User: The target is a tail assembly chaperone from Actinomycetes, possibly just one domain of it: MAILDFKTLLDEAEKAPAVELKGIKGESIKLRKFENLPGADFKAVLKYIDIIQDDKVSEAGKIDAMDKCLVAAADKKDALKLALEKLPMGARNKVFGVWMEDGEAGNS

The starting binder is a nanobody, numbered sequentially along its chain: QVQLVESGGGLVRPGGSLRLSCAASGSILILLAGGWYRQAPGKQRELVARIDLIGFTDYADSVKGRFTISRDNAKNAVYLQMNSLKPEDTAVYYCNALILGLGPRYYWGQGTQVTVSS

Computed backbone of the complex, before any changes:
Amino acid sequence: MAILDFKTLLDEAEKAPAVELKGIKGESIKLRKFENLPGADFKAVLKYIDIIQDDKVSEAGKIDAMDKCLVAAADKKDALKLALEKLPMGARNKVFGVWMEDGEAGNS
Amino acid sequence: QVQLVESGGGLVRPGGSLRLSCAASGSILILLAGGWYRQAPGKQRELVARIDLIGFTDYADSVKGRFTISRDNAKNAVYLQMNSLKPEDTAVYYCNALILGLGPRYYWGQGTQVTVSS
């Protein structure tokens, strides 16, 4: 018989590894991995990935969707919104790439 | 349950071309990133080309200008167009893809042989 404790599941998700952005006004922001996102944030990320992949969406719209993915993943969403306004595109792409490509082995 | 199926390998003369394809199987998959690696006998596996979600590409120096990676988001597929092939391109080519299911996971294909020989 398997027994699952809801509080333990939440605690494990909160402690799971994340990408950390340091040095934002003396604080850090954590970008949670996909499998550790609360349901609403996970749904938001899926929606914005669909926008990124849509050939009919403008470059500006895709950049906005990338930012919204990061905000959905963030533990401090308002702080990240403000930080993203200051980042040049190259640095934003680096942040997005590190967060998006932080995955585990699937086979072999 | 997720499988990567490679195709397009074979025997070609120097100066020829091949197009490798890699398609992910499974329902409701998002291809986050894809790439091709190659391994010749007695050598370590090396990155040939990769492409990320937004279309940025990275290539090994030895293939720049000759190989082109691309992706088809509707088909969850990655392609490697190989032009001006040289005997030193001979290797088993492996697809590697980062695929979102419950979480992001890296998968490897089984490999397809590319042989460039007179």
């Amino acid at each position: 018989m398997a027994i699952l404790d809801f509080k333990t599941l939440l605690d494990e998700a909160e402690k799971a590894p994340a990408v950390e952005l340091k040095g934002i006004k003396g604080e850090s922001i954590k970008l949670r991995k996909f499998e550790n996102l609360p349901g609403a944030d996970f749904k938001a990320v899926l929606k914005y990935i669909d926008i990124i992949q849509d050939d009919k969406v403008s470059e500006a719209g895709k950049i906005d969707a990338m930012d919204k993915c990061l905000v959905a993943a963030a533990d401090k969403k308002d702080a990240l919104k403000l930080a993203l306004e200051k980042l040049p595109m190259g640095a934003r792409n680096k942040v997005f790439g590190v967060w998006m490509e932080d995955g585990e082995a699937g086979n072999s | 349950q997720v499988q990567l199926v490679e195709s397009g390998g074979g025997l070609v003369r120097p100066g020829g071309s091949l197009r490798l394809s890699c398609a992910a199987s499974g329902s409701i998959l998002i291809l986050l990133a894809g790439g091709w690696y190659r391994q010749a006998p007695g050598k370590q596996r090396e990155l040939v080309a990769r492409i990320d979600l937004i279309g940025f590409t990275d290539y090994a120096d030895s293939v720049k200008g000759r190989f082109t990676i691309s992706r088809d988001n509707a088909k969850n597929a990655v392609y490697l167009q190989m032009n001006s092939l040289k005997p030193e391109d001979t290797a088993v080519y492996y697809c590697n893809a980062l695929i979102l299911g419950l979480g992001p996971r890296y998968y490897w294909g089984q490999g397809t042989q590319v042989t460039v020989s007179s």

All structures and binding outcomes here come from computational prediction, not from measurement.

What does the binder mutation L53->V in CDR2 do?

Reply: It is expected to hurt. Binder L53 nestles among target I49, I52, Q53 and F96, a largely hydrophobic helical patch. With valine, the nanobody has no reliable predicted placement, perhaps because the shorter side chain cannot fill that patch.

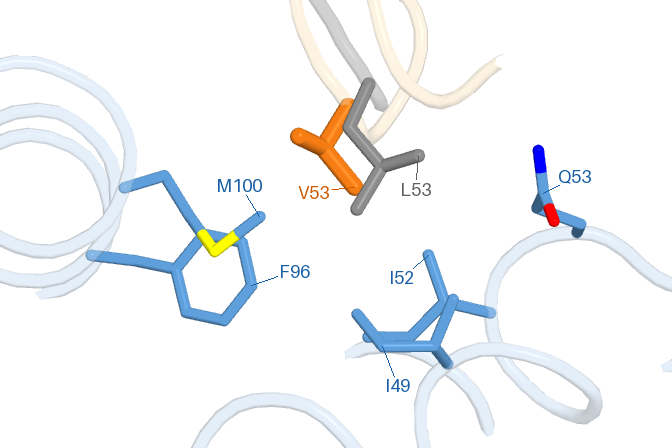
L53->V beside target I49, I52, Q53, F96 and M100, with the old side chain gray, the new one orange and target residues blue. Throughout, dashed lines are the polar contacts of just the one model drawn; only those that persist from model to model count as bonds in the text.

User: What about R50->L, also in CDR2?

Reply: The modelled interface deteriorates. Binder R50 forms a salt bridge with target E101, which leucine cannot do. The variant's binding mode is uncertain, suggesting that this charge pair helps anchor the nanobody.

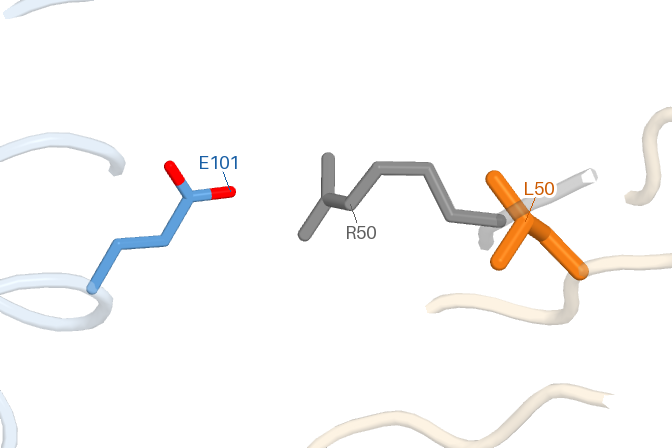
R50->L shown with target E101.

User: And G103->R in the binder's CDR3?

Reply: This variant underperforms in silico. The glycine only grazes target F34 and E35. Arginine might seem a natural partner for E35, but no trustworthy arrangement emerges. The loop may need glycine's small size or backbone freedom.

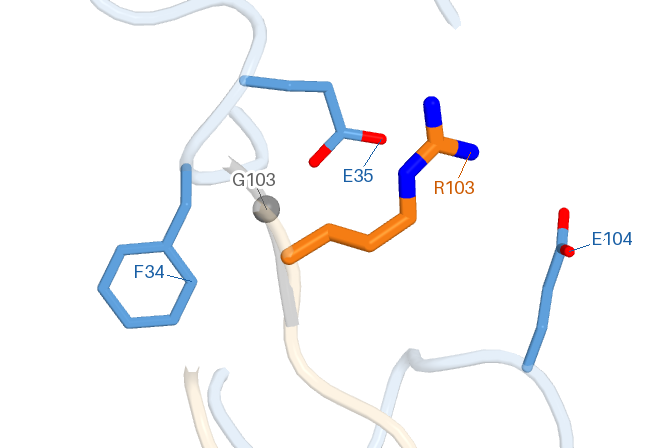
Binder G103->R near target F34, E35 and E104.

User: How does I30->Y in CDR1 fare?

Reply: The modelled interaction gets stronger. Isoleucine touches only target I49. Tyrosine keeps that contact, extends along the helix to L46 and D50, and hydrogen-bonds to D50 and the L46 backbone. A ring with a polar tip seems to suit this mixed oily and polar surface. The variant becomes the running best.

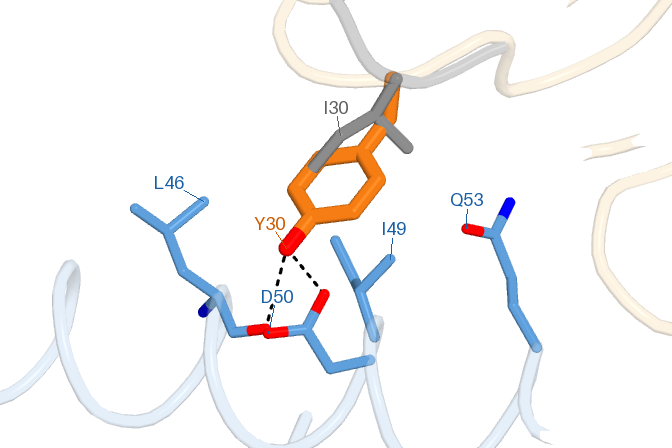
I30->Y next to target L46, I49, D50 and Q53.

User: What if that tyrosine becomes tryptophan, Y30->W?

Reply: That is expected to hurt, and the model no longer places the binder with confidence. Tryptophan is bulkier and lacks the hydroxyl, so it probably cannot reproduce tyrosine's fit and hydrogen bonds at target L46 and D50. Y30 stays.

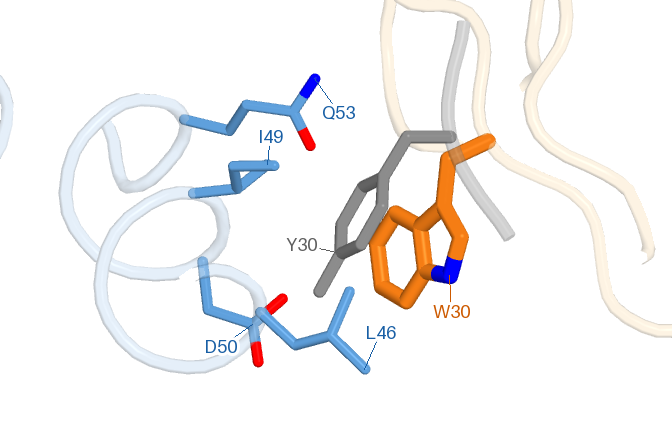
Y30->W laid onto the earlier design's pose, with target L46, I49, D50 and Q53.

User: What happens with L100->F in CDR3?

Reply: The modelled interface deteriorates sharply. Binder L100 leans against F34 in a target loop. Two aromatic rings can pair well, but this variant finds no convincing docking, so the space may be too tight for phenylalanine.

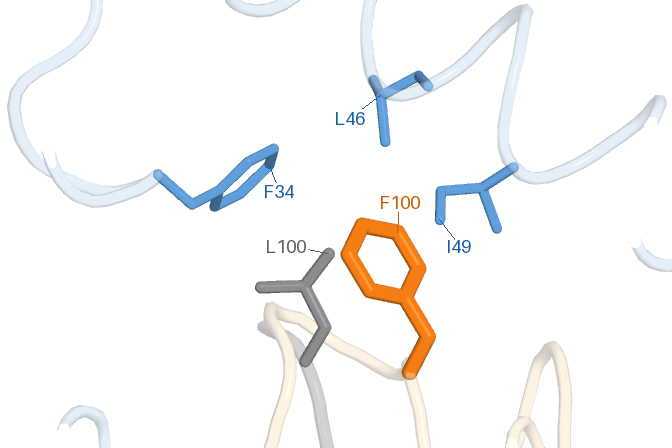
L100->F near target F34, L46 and I49.

User: And I54->W in CDR2?

Reply: It underperforms badly in silico. Binder I54 makes a hydrophobic contact with M66 on a target helix. With tryptophan, the complex is poorly defined; a broad, rigid ring system is plausibly the wrong shape for this spot.

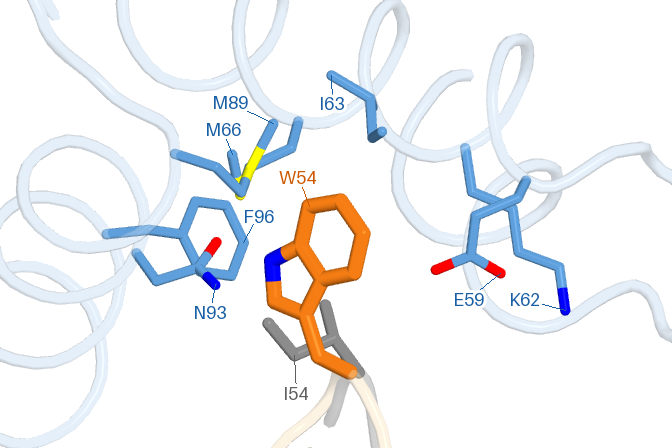
I54->W among target K62, I63, M66, M89, N93 and F96.

User: What does L98->N in CDR3 do?

Reply: The modelled interface is essentially unchanged. Asparagine rests against target E101, as leucine does, so this position apparently need not be hydrophobic. Elsewhere, binder I54 gains contact with target I52, while binder P104 and Y106 lose hydrogen bonds to the backbone of target E104 and E101, respectively. The running best keeps L98.

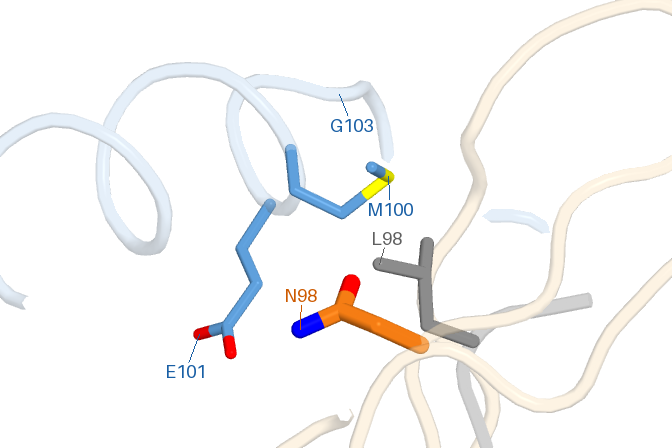
L98->N beside target M100, E101 and G103.

User: How about L53->N in CDR2?

Reply: The modelled interaction gets much weaker, with no dependable binding mode. In the running best, L53 contacts target I49, I52, Q53, F96 and M100. Burying a polar amide there is probably costly. Together with the valine result, this suggests the patch needs both leucine's reach and its nonpolar character.

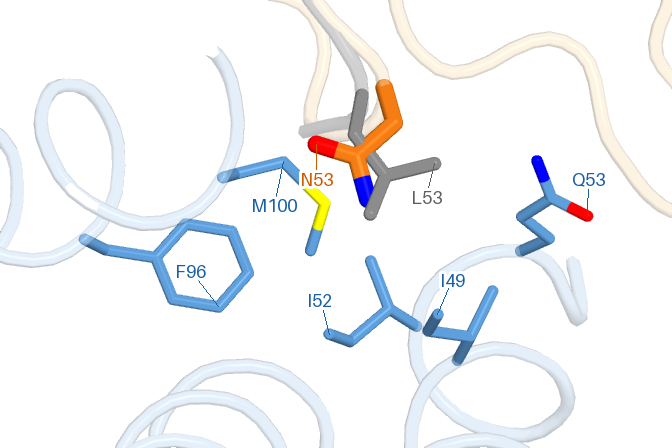
L53->N laid onto the earlier design's pose, with target I49, I52, Q53, F96 and M100.

User: What comes of P104->R in CDR3?

Reply: The modelled interface improves. Proline sits against target F34 and G103. Arginine instead contacts target E35 and D102, forms a salt bridge with E35, and hydrogen-bonds to the backbone of W99, M100 and D102. The main-chain bond to target E104 survives. A positive hydrogen-bond donor likely suits this acidic region, where a helix ends and exposes its carbonyls. Binder A33 and I54 also pick up contacts with target E101 and I52, respectively. R104 joins Y30 in the running best.

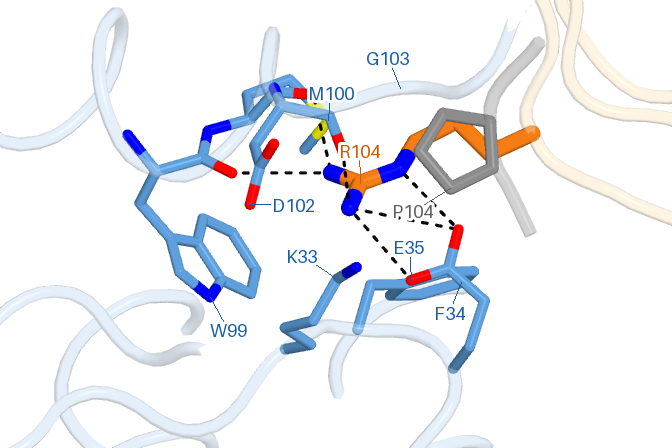
P104->R with target F34, E35, W99, M100, D102 and G103.

User: And Y106->T, further along CDR3?

Reply: It is expected to hurt. Threonine preserves the main-chain pairing with target E104 and G106, but loses tyrosine's contact with target G103 and its hydrogen bond to the E101 backbone. Binder R104 also loses its bond to target W99. New contacts, from binder L98 to target M100 and binder R104 to target F34, apparently cannot make up for tyrosine's reach.

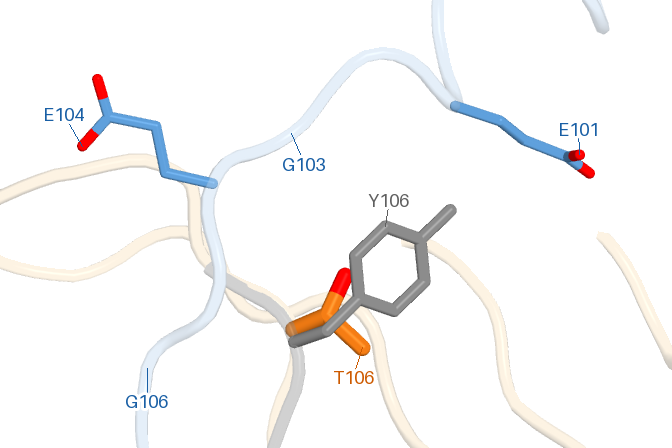
Y106->T beside target E101, G103, E104 and G106.

User: What about D52->E in CDR2?

Reply: The modelled interaction gets weaker. Both acids sit close to target E101, so the like-charge pairing persists. Elsewhere, binder Y30 and R104 gain contacts with target L46 and F34, respectively, while binder R105 loses a hydrogen bond to the target A105 backbone. These shifts do not clearly explain the outcome.

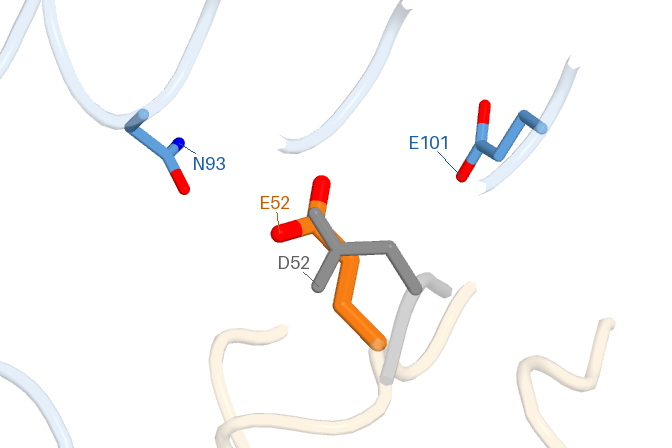
D52->E shown with target N93 and E101.

User: How does Y107->D in CDR3 do?

Reply: It underperforms in silico. Binder Y107 lies against target G106 and N107, near the target's C-terminus, whereas aspartate makes no lasting contact. Binder R104 loses its hydrogen bonds to the backbone of target D102 and E104, and binder R105 slips off E104. Despite gains elsewhere, including a bond from binder Y106 to target E101, CDR3 seems to hold this tail less well.

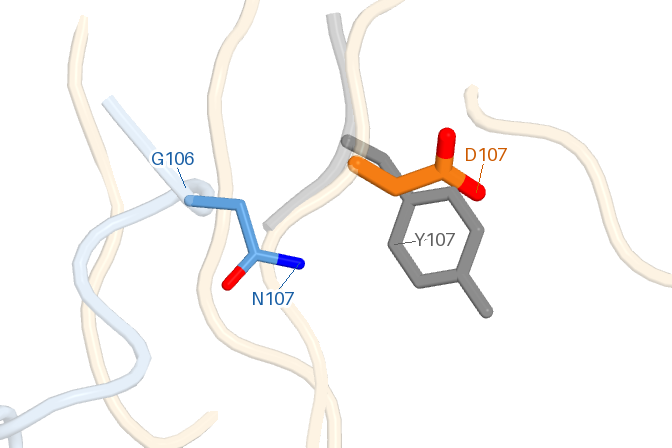
Y107->D next to target G106 and N107.

User: And Y107->M at the same position?

Reply: The modelled interface deteriorates here too. Methionine also fails to stay against the tail. Binder Y30 gains contact with target Q53, but binder R104 loses its contact with target D102 and its bonds to the W99 and E104 backbone. Since a neutral replacement also hurts, charge alone is an unlikely explanation; tyrosine's flat ring may support the tail.

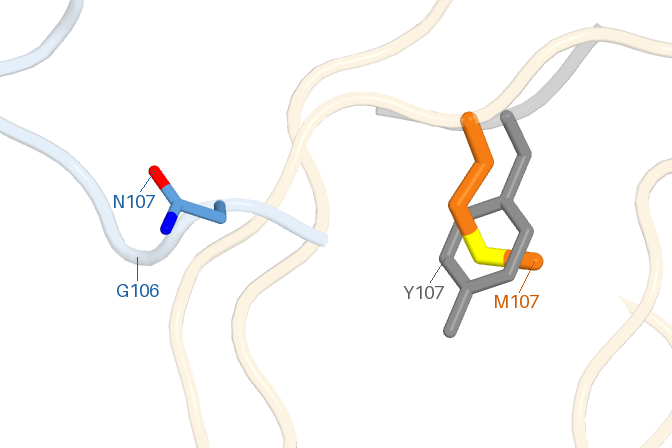
Y107->M next to target G106 and N107.

User: What does I54->M in CDR2 do?

Reply: It outperforms the running best in silico. Isoleucine by now touches target I52 and M66; methionine keeps both and reaches K62, I63 and F96. Its slender, flexible chain can probably thread between the helices where tryptophan cannot. Binder D52 also gains a hydrogen bond to target N93, and binder F56 meets target M89. M54 is carried forward with Y30 and R104.

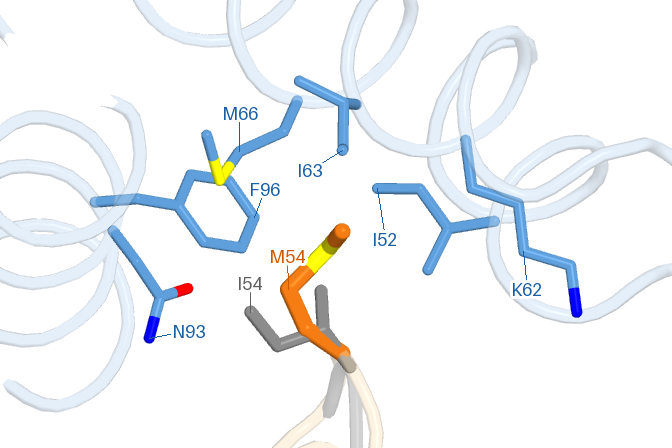
I54->M among target I52, K62, I63, M66, N93 and F96.

User: And L98->R in CDR3?

Reply: It is expected to hurt considerably. Binder L98 rests against target E101, but arginine yields no credible complex despite the opposite charge. As asparagine is tolerated, length or charge is a likelier problem than polarity. Arginine may crowd a site where binder R50 already pairs with E101. L98 stays.

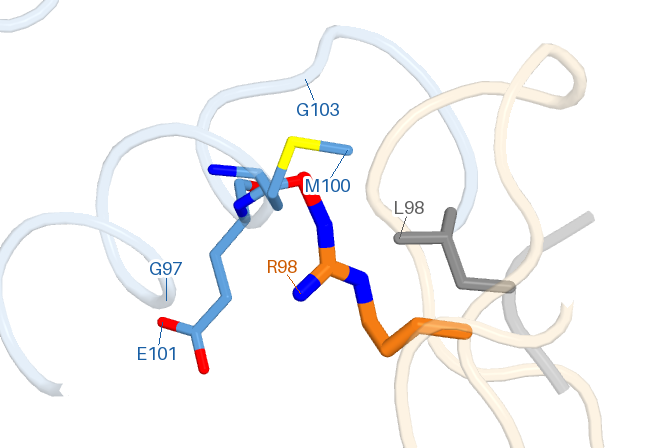
L98->R near target G97, M100, E101 and G103.

User: Which design is best overall, and what does this target want from a binder?

Reply: The best design carries I30->Y, I54->M and P104->R. It far outperforms the start in silico, although its predicted interface is only moderately confident.

Its sequence is: QVQLVESGGGLVRPGGSLRLSCAASGSILYLLAGGWYRQAPGKQRELVARIDLMGFTDYADSVKGRFTISRDNAKNAVYLQMNSLKPEDTAVYYCNALILGLGRRYYWGQGTQVTVSS

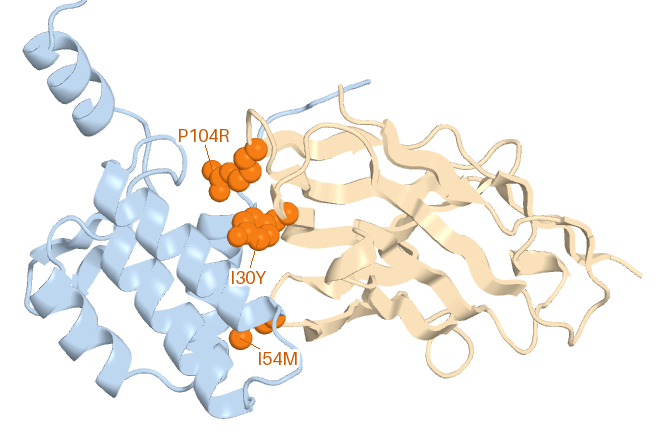
The whole final complex, with the target pale blue, the binder pale orange and side chains that differ from the start as orange spheres.

On the target's helices, the predictions favor well-fitted hydrophobic side chains: leucine at binder position 53 against target I49, I52 and F96, and flexible methionine at 54 reaching I63 and M66. At binder position 30, they favor tyrosine, which adds hydrogen bonds to target L46 and D50.

Around the target's acidic residues, they favor precisely placed arginines: binder R50 for target E101, and binder R104 for target E35 and the backbone at the helix end. The target's tail pairs with the CDR3 main chain, apparently supported by binder Y106 and Y107, while binder L100 covers target F34.

In the binder, the predictions argue against shorter or polar residues at 53, tryptophan at 30 or 54, phenylalanine at 100, glutamate at 52, and giving up R50 or either of those CDR3 tyrosines. They also disfavor arginine at 98 or 103, so a nearby acid on the target is not reason enough to add a positive charge.